Interviewer: The surface this binder covers combines strands, helices and loops of the host attachment protein from Methylococcaceae. The target sequence is: MSVTRIIVADSSRARFFTLTSRIEPMLELDGLTHAEGRMRGQDEVTDRQGGIAGGHGEGDHTFEAPTDIKHHEAEVFARQIADKLEQGRVNHDYDKLILVAPPAFLGALRQALNDHIQNLVTHSLDKNLVTADESAIREHIL

The starting design, a 70-residue minibinder, is: SNPDLDEMERLLDIPPEEFSVEATQAFMRAEKAAYRRGATADPALRARFERLVERFYRLQDRLLRRYFAQ

Predicted starting complex, target first:
């Protein structure tokens, strides 16, 4: 019997499901939240923009520009997701993997996955379903 | 020319009824290689990269529904 793990995520939250049956609801596992993403996504980037000096002094803050910070935080979170997936792979918790995320984050996810996990991915879907209930997610997949 | 983008495009020319999981994984390998070699840094390459990835996602959605419909 094949176990499919389904990841539904964006840059701030990841939900993990196990699909073993086309008939029964998927089992939702413990998820991940990117605490820095939540705290910063709020961003108070407006507070930092005040500190960044609004476009003129950004030479010193080019590496810390809001866009660059968000890309870095997405890569950090994608790595956290990849680490959890690696734990499951090594423990033989799943045989196949489906990725569901907005396009920009889906790319970050695929870049973070090692080759072993990537060889288990059967589908990548550019859908924003992180707030959807299980039945709605299942309906997009099945 | 970019050989990784060329490979991504070549894979997408496979008819949908013949597009296997192995082709999906080959596409993702070429995509990863293209990204590592800077396809997203050059505006022209980035535009092509994004269009190929968009085509891939549309195909993936179609194939997934068929995969589970059986």
């Amino acid at each position: 019997m094949s176990v499919t793990r389904i990841i539904v995520a964006d840059s701030s939250r990841a939900r993990f499901f196990t699909l073993t049956s086309r008939i029964e609801p998927m089992l939702e596992l413990d998820g991940l939240t990117h605490a820095e993403g939540r705290m910063r996504g709020q961003d108070e980037v407006t507070d930092r923009q005040g500190g960044i000096a609004g476009g003129h002094g950004e030479g010193d803050h080019t590496f810390e520009a809001p866009t660059d910070i968000k890309h870095h935080e997405a890569e950090v979170f994608a790595r956290q997701i990849a680490d959890k997936l690696e734990q499951g792979r090594v423990n033989h918790d799943y045989d196949k993997l489906i990725l569901v995320a907005p396009p920009a984050f889906l790319g970050a996810l695929r870049q973070a996955l090692n080759d072993h996990i990537q060889n288990l991915v059967t589908h990548s879907l550019d859908k924003n379903l992180v707030t959807a209930d299980e039945s709605a997610i299942r309906e997009h997949i099945l | 020319s970019n050989p990784d983008l060329d490979e991504m495009e070549r894979l997408l020319d496979i008819p949908p009824e013949e597009f296997s999981v192995e082709a999906t994984q080959a596409f993702m390998r070429a995509e990863k290689a293209a990204y590592r070699r800077g396809a997203t840094a050059d505006p022209a390459l980035r535009a092509r990269f994004e269009r190929l990835v968009e085509r891939f996602y549309r195909l993936q959605d179609r194939l997934l529904r068929r995969y589970f419909a059986q």

How do they meet?

Designer: Every structure and binding outcome here is computed rather than measured. The binder's second helix lies along the target from R110 to T122. Its third helix follows the target's H123 to D126 strand and reaches a hydrophobic patch formed by target residues L19, I98, I141 and L142. Each trial mutates the incumbent, meaning the best binder so far, and is compared with it.

Interviewer: Is binding impaired by F56->M with Q60->E?

Designer: Yes, severely in the prediction, so the starting design stays. In the third helix, F56 only grazes target S124, while Q60 rests against target H123 and hydrogen-bonds to the S124 backbone. The variant has no reliable pose. Glutamate lacks glutamine's hydrogen-bond donor, which may matter, but neither mutation is isolated.

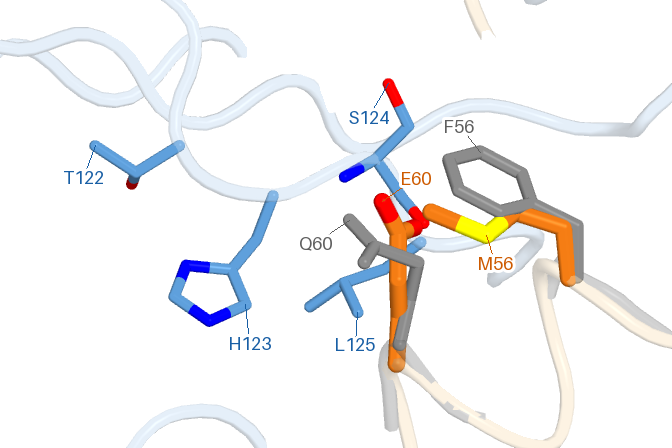
Q60->E and F56->M overlaid on the incumbent's pose, with old side chains gray, new ones orange and target residues T122 to L125 blue. Only one of the repeated predictions is pictured each time, with dashes for its possible hydrogen bonds; the description keeps to bonds found in a majority of the models.

Interviewer: Do A23->D, Y57->D and L64->I leave binding intact?

Designer: Yes, and predicted binding improves greatly, making this the incumbent. Position 23, in the second helix, has no steady contact before or after. In the third helix, Y57 lies against target P103, L106, R110, S124 and D126 and hydrogen-bonds to R110. D57 instead forms a salt bridge with R110, although it also touches the like-charged D126. I64 keeps leucine's contacts with target H123, L125 and I141 and adds I98, while binder Q60 gains packing against target S124. The charge pair and snugger hydrophobic fit plausibly help, but their shares are unknown.

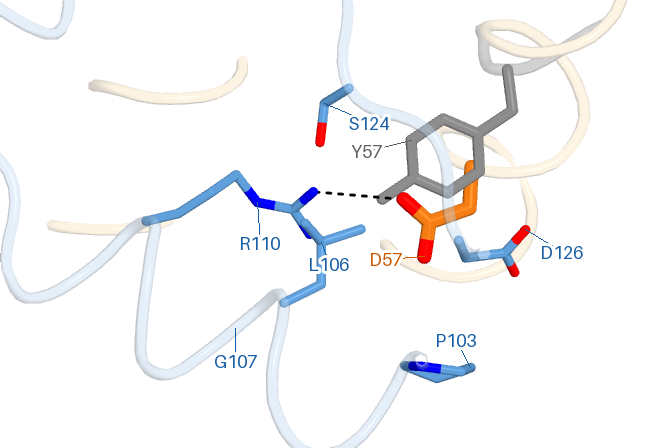
Y57->D with target residues including L106, R110 and D126.

Interviewer: Would one expect weaker binding from M28->W, Y35->N and Y67->H?

Designer: Yes, much weaker binding is expected, and the incumbent stands. M28 nestles against target R110, Q118 and V121, and Y35 against Q111. Binder Y67 touches target H123 and hydrogen-bonds to K96 and R22. The variant cannot be placed confidently; tryptophan may crowd its site, and histidine may fall short of tyrosine's reach.

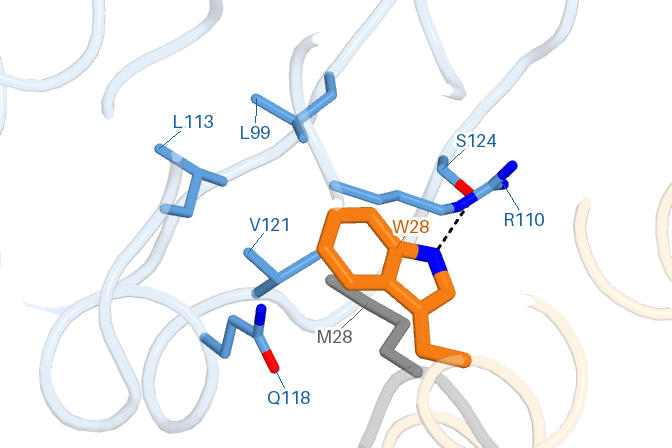
M28->W with target residues including R110, Q118 and V121.

Interviewer: I'm deciding whether to order F56->Y with I64->V. Does it bind better or worse?

Designer: Far worse by prediction, with no dependable pose, so neither is kept. In the incumbent, F56 leans on target R110 and I64 sits among target I98, H123, L125 and I141. Valine, a carbon smaller, could underfill that space, while tyrosine adds a hydroxyl needing room and a partner.

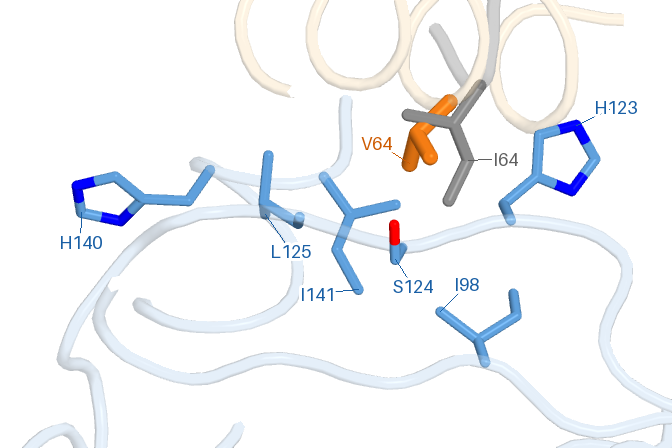
I64->V with target residues including I98, L125 and I141.

Interviewer: Do R46->Q and I64->Y tend to improve or spoil binding?

Designer: They are predicted to spoil it badly and are dropped. R46, in the third helix, has no steady target contact, so suspicion falls on position 64, where an aromatic ring may not fit isoleucine's place. Without a trustworthy pose, that remains an inference.

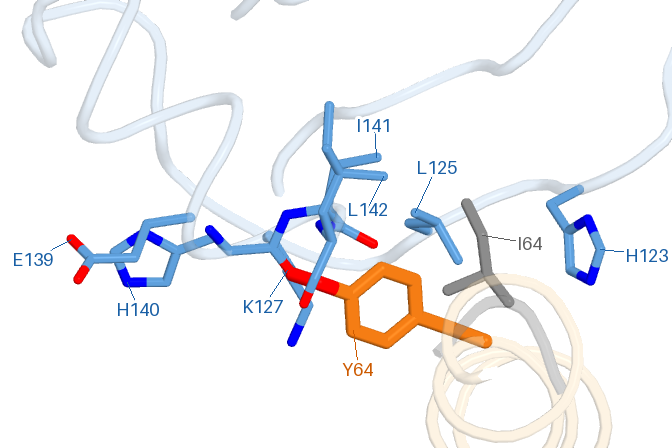
I64->Y with target residues including H123, L125 and I141.

Interviewer: Is binding impaired by Q60->E, I64->L and F68->L?

Designer: Yes, modelled binding falls sharply, no clear pose emerges, and the incumbent remains. F68 spans target L19, R22, I98, I141 and L142, a patch leucine might cover less fully. The other mutations put at risk Q60's hydrogen bond to target S124 and I64's contact with target I98.

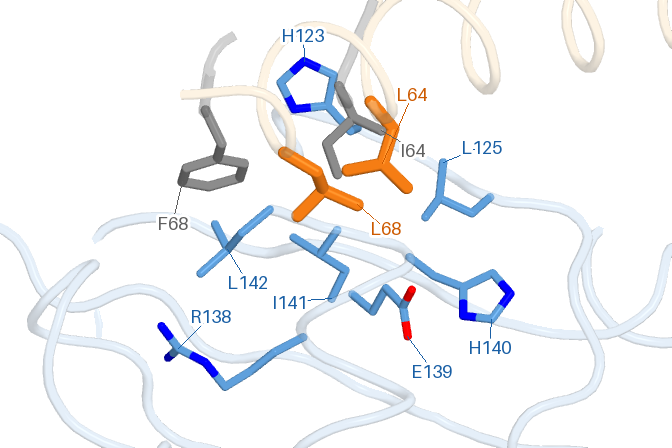
F68->L and I64->L overlaid on the incumbent's pose, near target H123, L125, I141 and L142.

Interviewer: Would one anticipate weaker binding with M28->Y and D57->N?

Designer: Yes, far weaker binding is predicted, so both are discarded. Both original residues contact target R110. Asparagine removes the charge behind D57's salt bridge, and tyrosine replaces flexible methionine with a rigid ring. Either could account for the variant's uncertain placement.

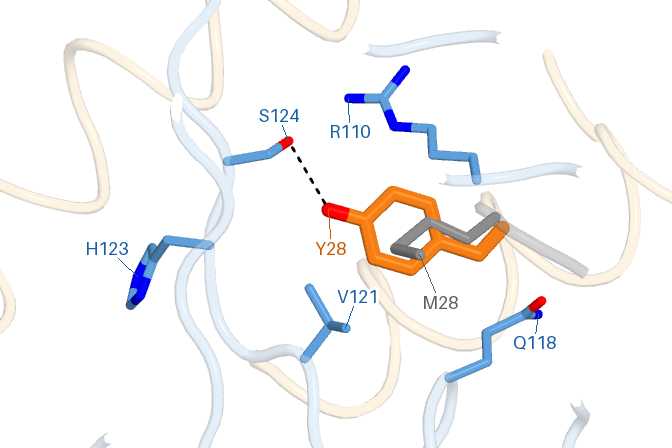
M28->Y with target residues including R110, Q118 and V121.

Interviewer: Suppose I order Q25->L, K32->H and R46->H together. Better or worse?

Designer: Much worse in the computation, with no convincing pose, and none carries forward. In the second helix, Q25 hydrogen-bonds to the target backbone at N119 and V121, which leucine's side chain cannot do. K32 touches target Q111 and bonds to the L113 backbone, perhaps beyond histidine's reach. Binder R46 has no lasting contact to lose.

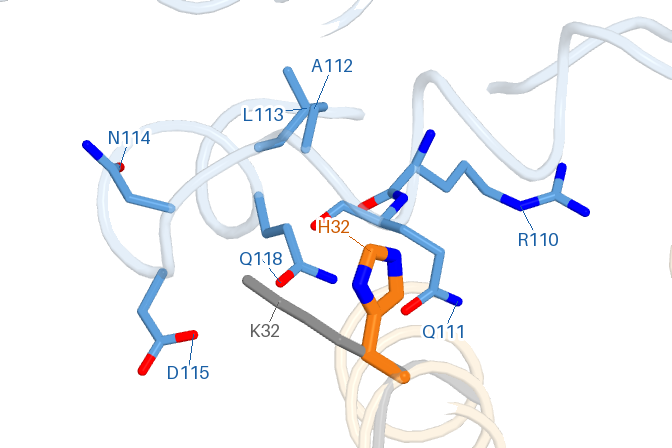
K32->H overlaid on the incumbent's pose, near target Q111 and L113.

Interviewer: Does combining M28->E, L63->H and Y67->V improve or spoil binding?

Designer: It spoils predicted binding severely, leaving the incumbent in place. L63, in the third helix, only brushes target H123. Glutamate brings charge where M28 meets target V121, and valine lacks the hydroxyl Y67 offers target K96. Both are plausible costs, though the variant's own contacts are unresolved.

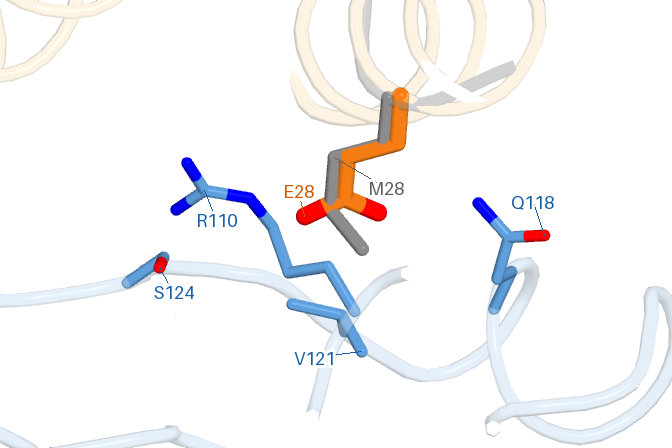
M28->E overlaid on the incumbent's pose, near target R110, Q118, V121 and S124.

Interviewer: Is binding impaired by Y35->G, L63->N and R65->E?

Designer: Yes, a large loss is predicted, without a reliable pose, so the incumbent holds. Glycine removes the ring resting on target Q111 and may loosen the second helix. Binder R65 hydrogen-bonds to the backbone of target E139, where glutamate could be repelled. Position 63 has little contact at stake.

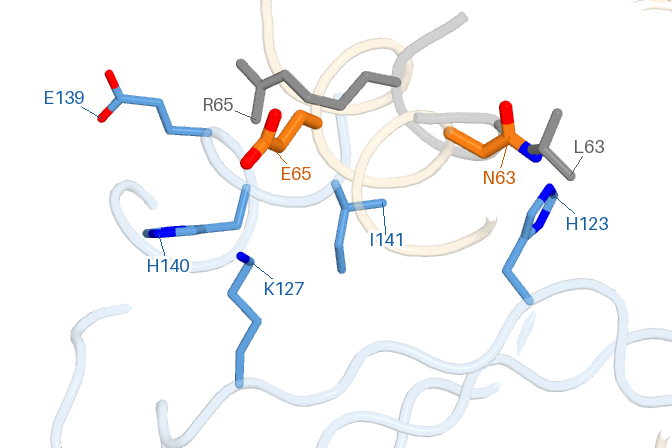
R65->E and L63->N overlaid on the incumbent's pose, near target H123 and E139.

Interviewer: Do Q25->N, K32->R and L63->M leave binding intact?

Designer: No, computed binding drops steeply, the pose is uncertain, and none is kept. Each mutation preserves chemical character but changes shape. Since Q25 and K32 both hydrogen-bond to the target backbone, a shorter amide or a broader charged tip might miss the required geometry.

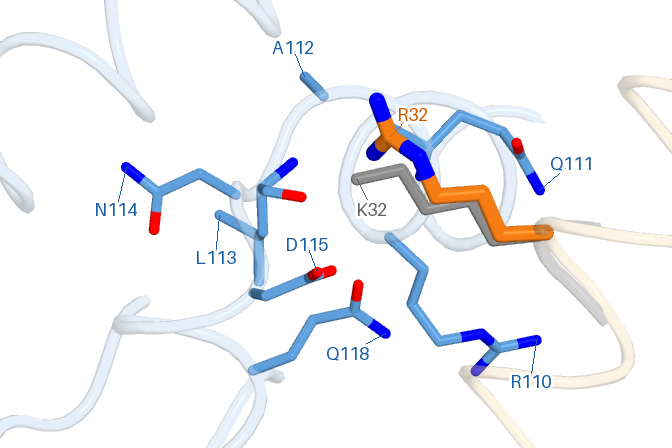
K32->R overlaid on the incumbent's pose, near target Q111, L113 and D115.

Interviewer: Would one expect E31->K, D57->E and D61->N to bind less well than the incumbent?

Designer: Yes, far less well by prediction, so they are set aside. Binder E31 and D57 form salt bridges with target R110, and binder D61 with target K127. This trial reverses the first charge, lengthens the second side chain and neutralizes the third. Disturbed charge pairing is a likely reason no firm pose appears.

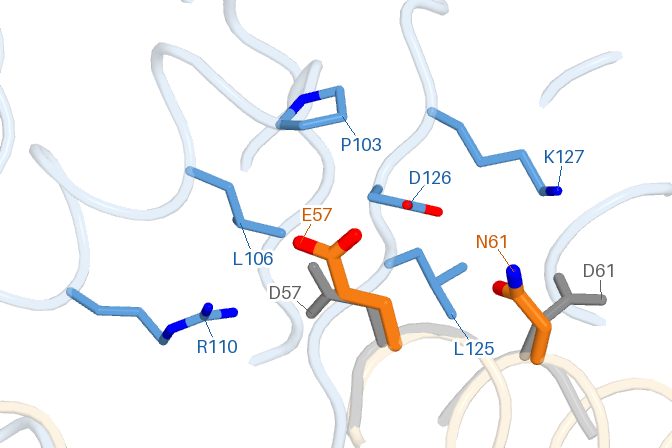
D57->E and D61->N overlaid on the incumbent's pose, near target R110, D126 and K127.

Interviewer: I'm considering an order for E50->H, L63->Q and I64->Q. Is binding better or worse?

Designer: Far worse as modelled, with no settled pose, and the incumbent stays. E50 makes no steady contact and L63 very little. Placing polar glutamine at 64, beside the target's hydrophobic I98, L125 and I141, seems the likeliest cost, although it is not isolated.

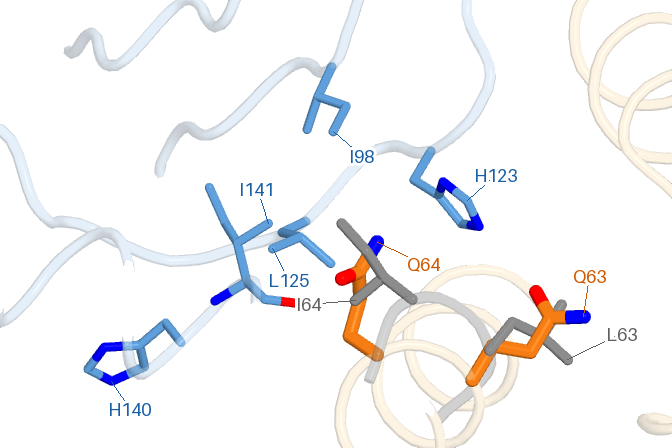
I64->Q and L63->Q overlaid on the incumbent's pose, near target I98, H123, L125 and I141.

Interviewer: Do Q25->R, D61->N and I64->L tend to improve or spoil binding?

Designer: They spoil predicted binding greatly and are not retained. R25 preserves glutamine's backbone hydrogen bonds to target N119 and V121. N61 trades the salt bridge with target K127 for contact with L125 and a hydrogen bond to D126. L64 still touches target H123 and I141 but loses I98 and L125, and binder Q60 stops packing against target S124. The lost charge pair and looser fit may together explain the decline.

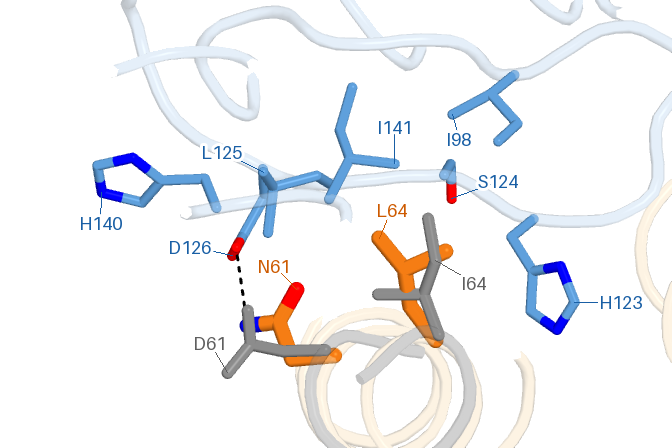
I64->L and D61->N with target residues including I98, L125, D126 and I141.

Interviewer: Is binding impaired by M28->R with Y67->Q?

Designer: Yes, heavily in the prediction, with no credible pose, so the incumbent continues. Arginine would put a positive charge where methionine lies against the target's positive R110. Glutamine gives up the ring that meets target H123. Either might be responsible.

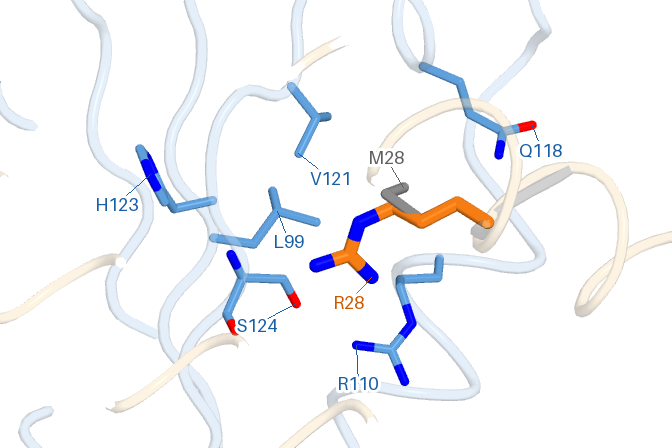
M28->R overlaid on the incumbent's pose, near target R110, Q118 and V121.

Interviewer: Do R29->N, L63->M and F68->I leave binding intact?

Designer: No, predicted binding is far poorer, and all are dropped. R29, in the second helix, only skims target Q118 and N119, much as L63 skims target H123. The variant's placement is unclear, but isoleucine may not match phenylalanine's broad coverage of the hydrophobic patch.

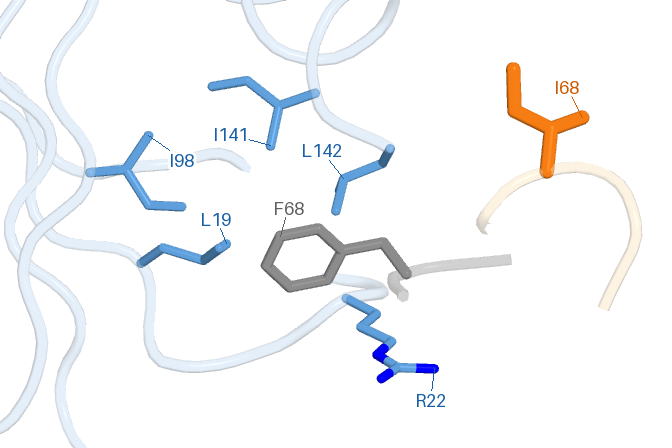
F68->I overlaid on the incumbent's pose, near target L19, R22, I98, I141 and L142.

Interviewer: Would one anticipate weaker binding from F19->H and E54->A?

Designer: No, better binding is predicted, and this becomes the incumbent. Neither binder position 19, in a loop, nor 54, in the third helix, touches the target steadily before or after. The contacts do not explain the gain.

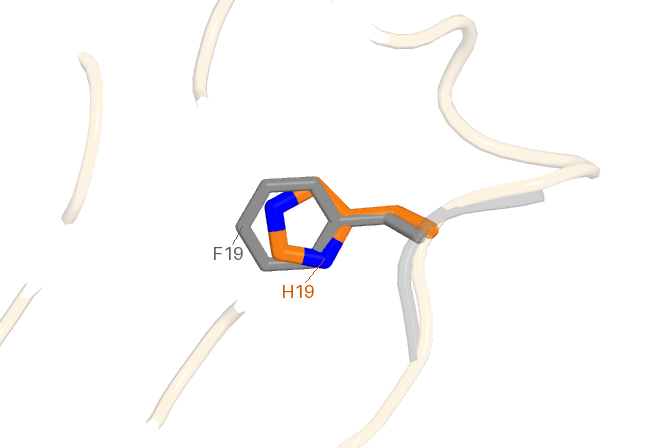
F19->H, with no target residue close enough to be drawn.

Interviewer: If I order E31->S, Q60->L and Y67->N together, is binding better or worse?

Designer: Much worse by computation, with no dependable pose, so the incumbent is unchanged. Serine cannot replace E31's salt bridge to target R110, nor leucine Q60's hydrogen bond to target S124. Asparagine at 67 may be too short to reach target K96. Any of these could contribute.

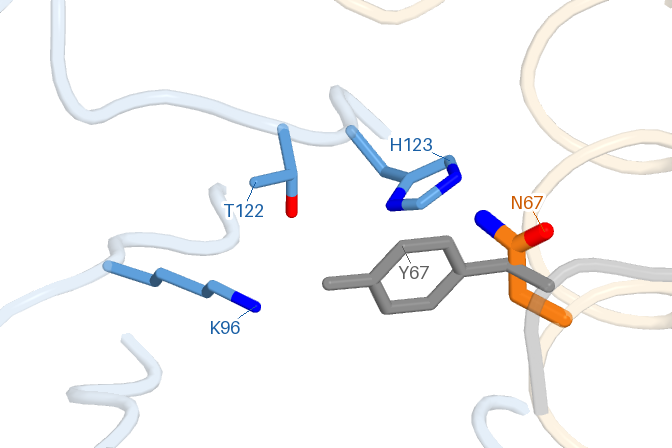
Y67->N overlaid on the incumbent's pose, near target K96, T122 and H123.

Interviewer: Does E31->T with F68->D tend to improve or spoil binding?

Designer: It is predicted to spoil it severely, and neither is kept. Threonine removes a charge partner for target R110, while aspartate would put a small charged group where phenylalanine covers hydrophobic surface. Both look costly, though there is no reliable pose to confirm either.

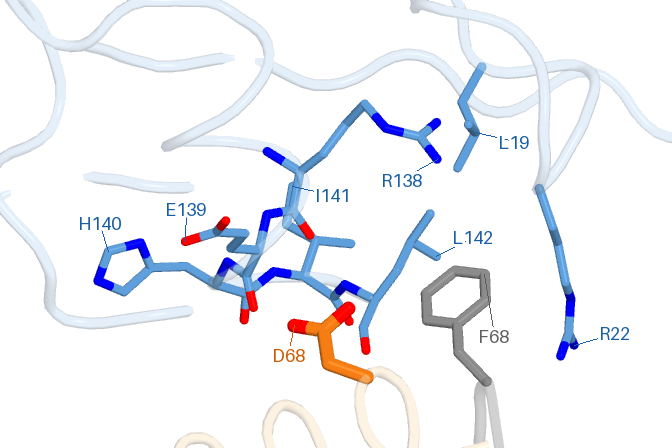
F68->D overlaid on the incumbent's pose, near target L19, R22, I141 and L142.

Interviewer: Which design is best overall?

Designer: The one carrying F19->H, A23->D, E54->A, Y57->D and L64->I, predicted to bind far better than the start, with a confidently modelled interface. Its sequence is: SNPDLDEMERLLDIPPEEHSVEDTQAFMRAEKAAYRRGATADPALRARFERLVARFDRLQDRLIRRYFAQ

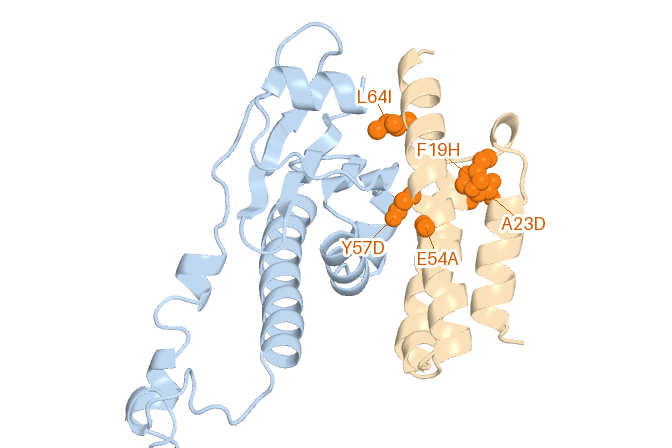
The final complex, with the target pale blue, the binder pale orange and side chains that differ from the start as orange spheres.

Interviewer: What does this target want from a binder?

Designer: The predictions favor acidic side chains facing its positive charges: binder E31 and D57 at target R110, and binder D61 at target K127. They favor closely fitted hydrophobic groups, with isoleucine at 64 and phenylalanine at 68 over target I98 and I141, and flexible methionine at 28 beside target V121. Around these, binder Q25, K32 and Q60 hydrogen-bond to the target backbone, while tyrosines at 35 and 67 meet target Q111 and K96 respectively.

Because the mutations come in groups, each individual preference is an inference. On that footing, the predictions argue against neutralizing or reversing those acids, putting rings or charges at 28, reshaping the side chains at 64 and 68 or making them polar, and replacing the hydrogen-bonding residues, even with close chemical relatives.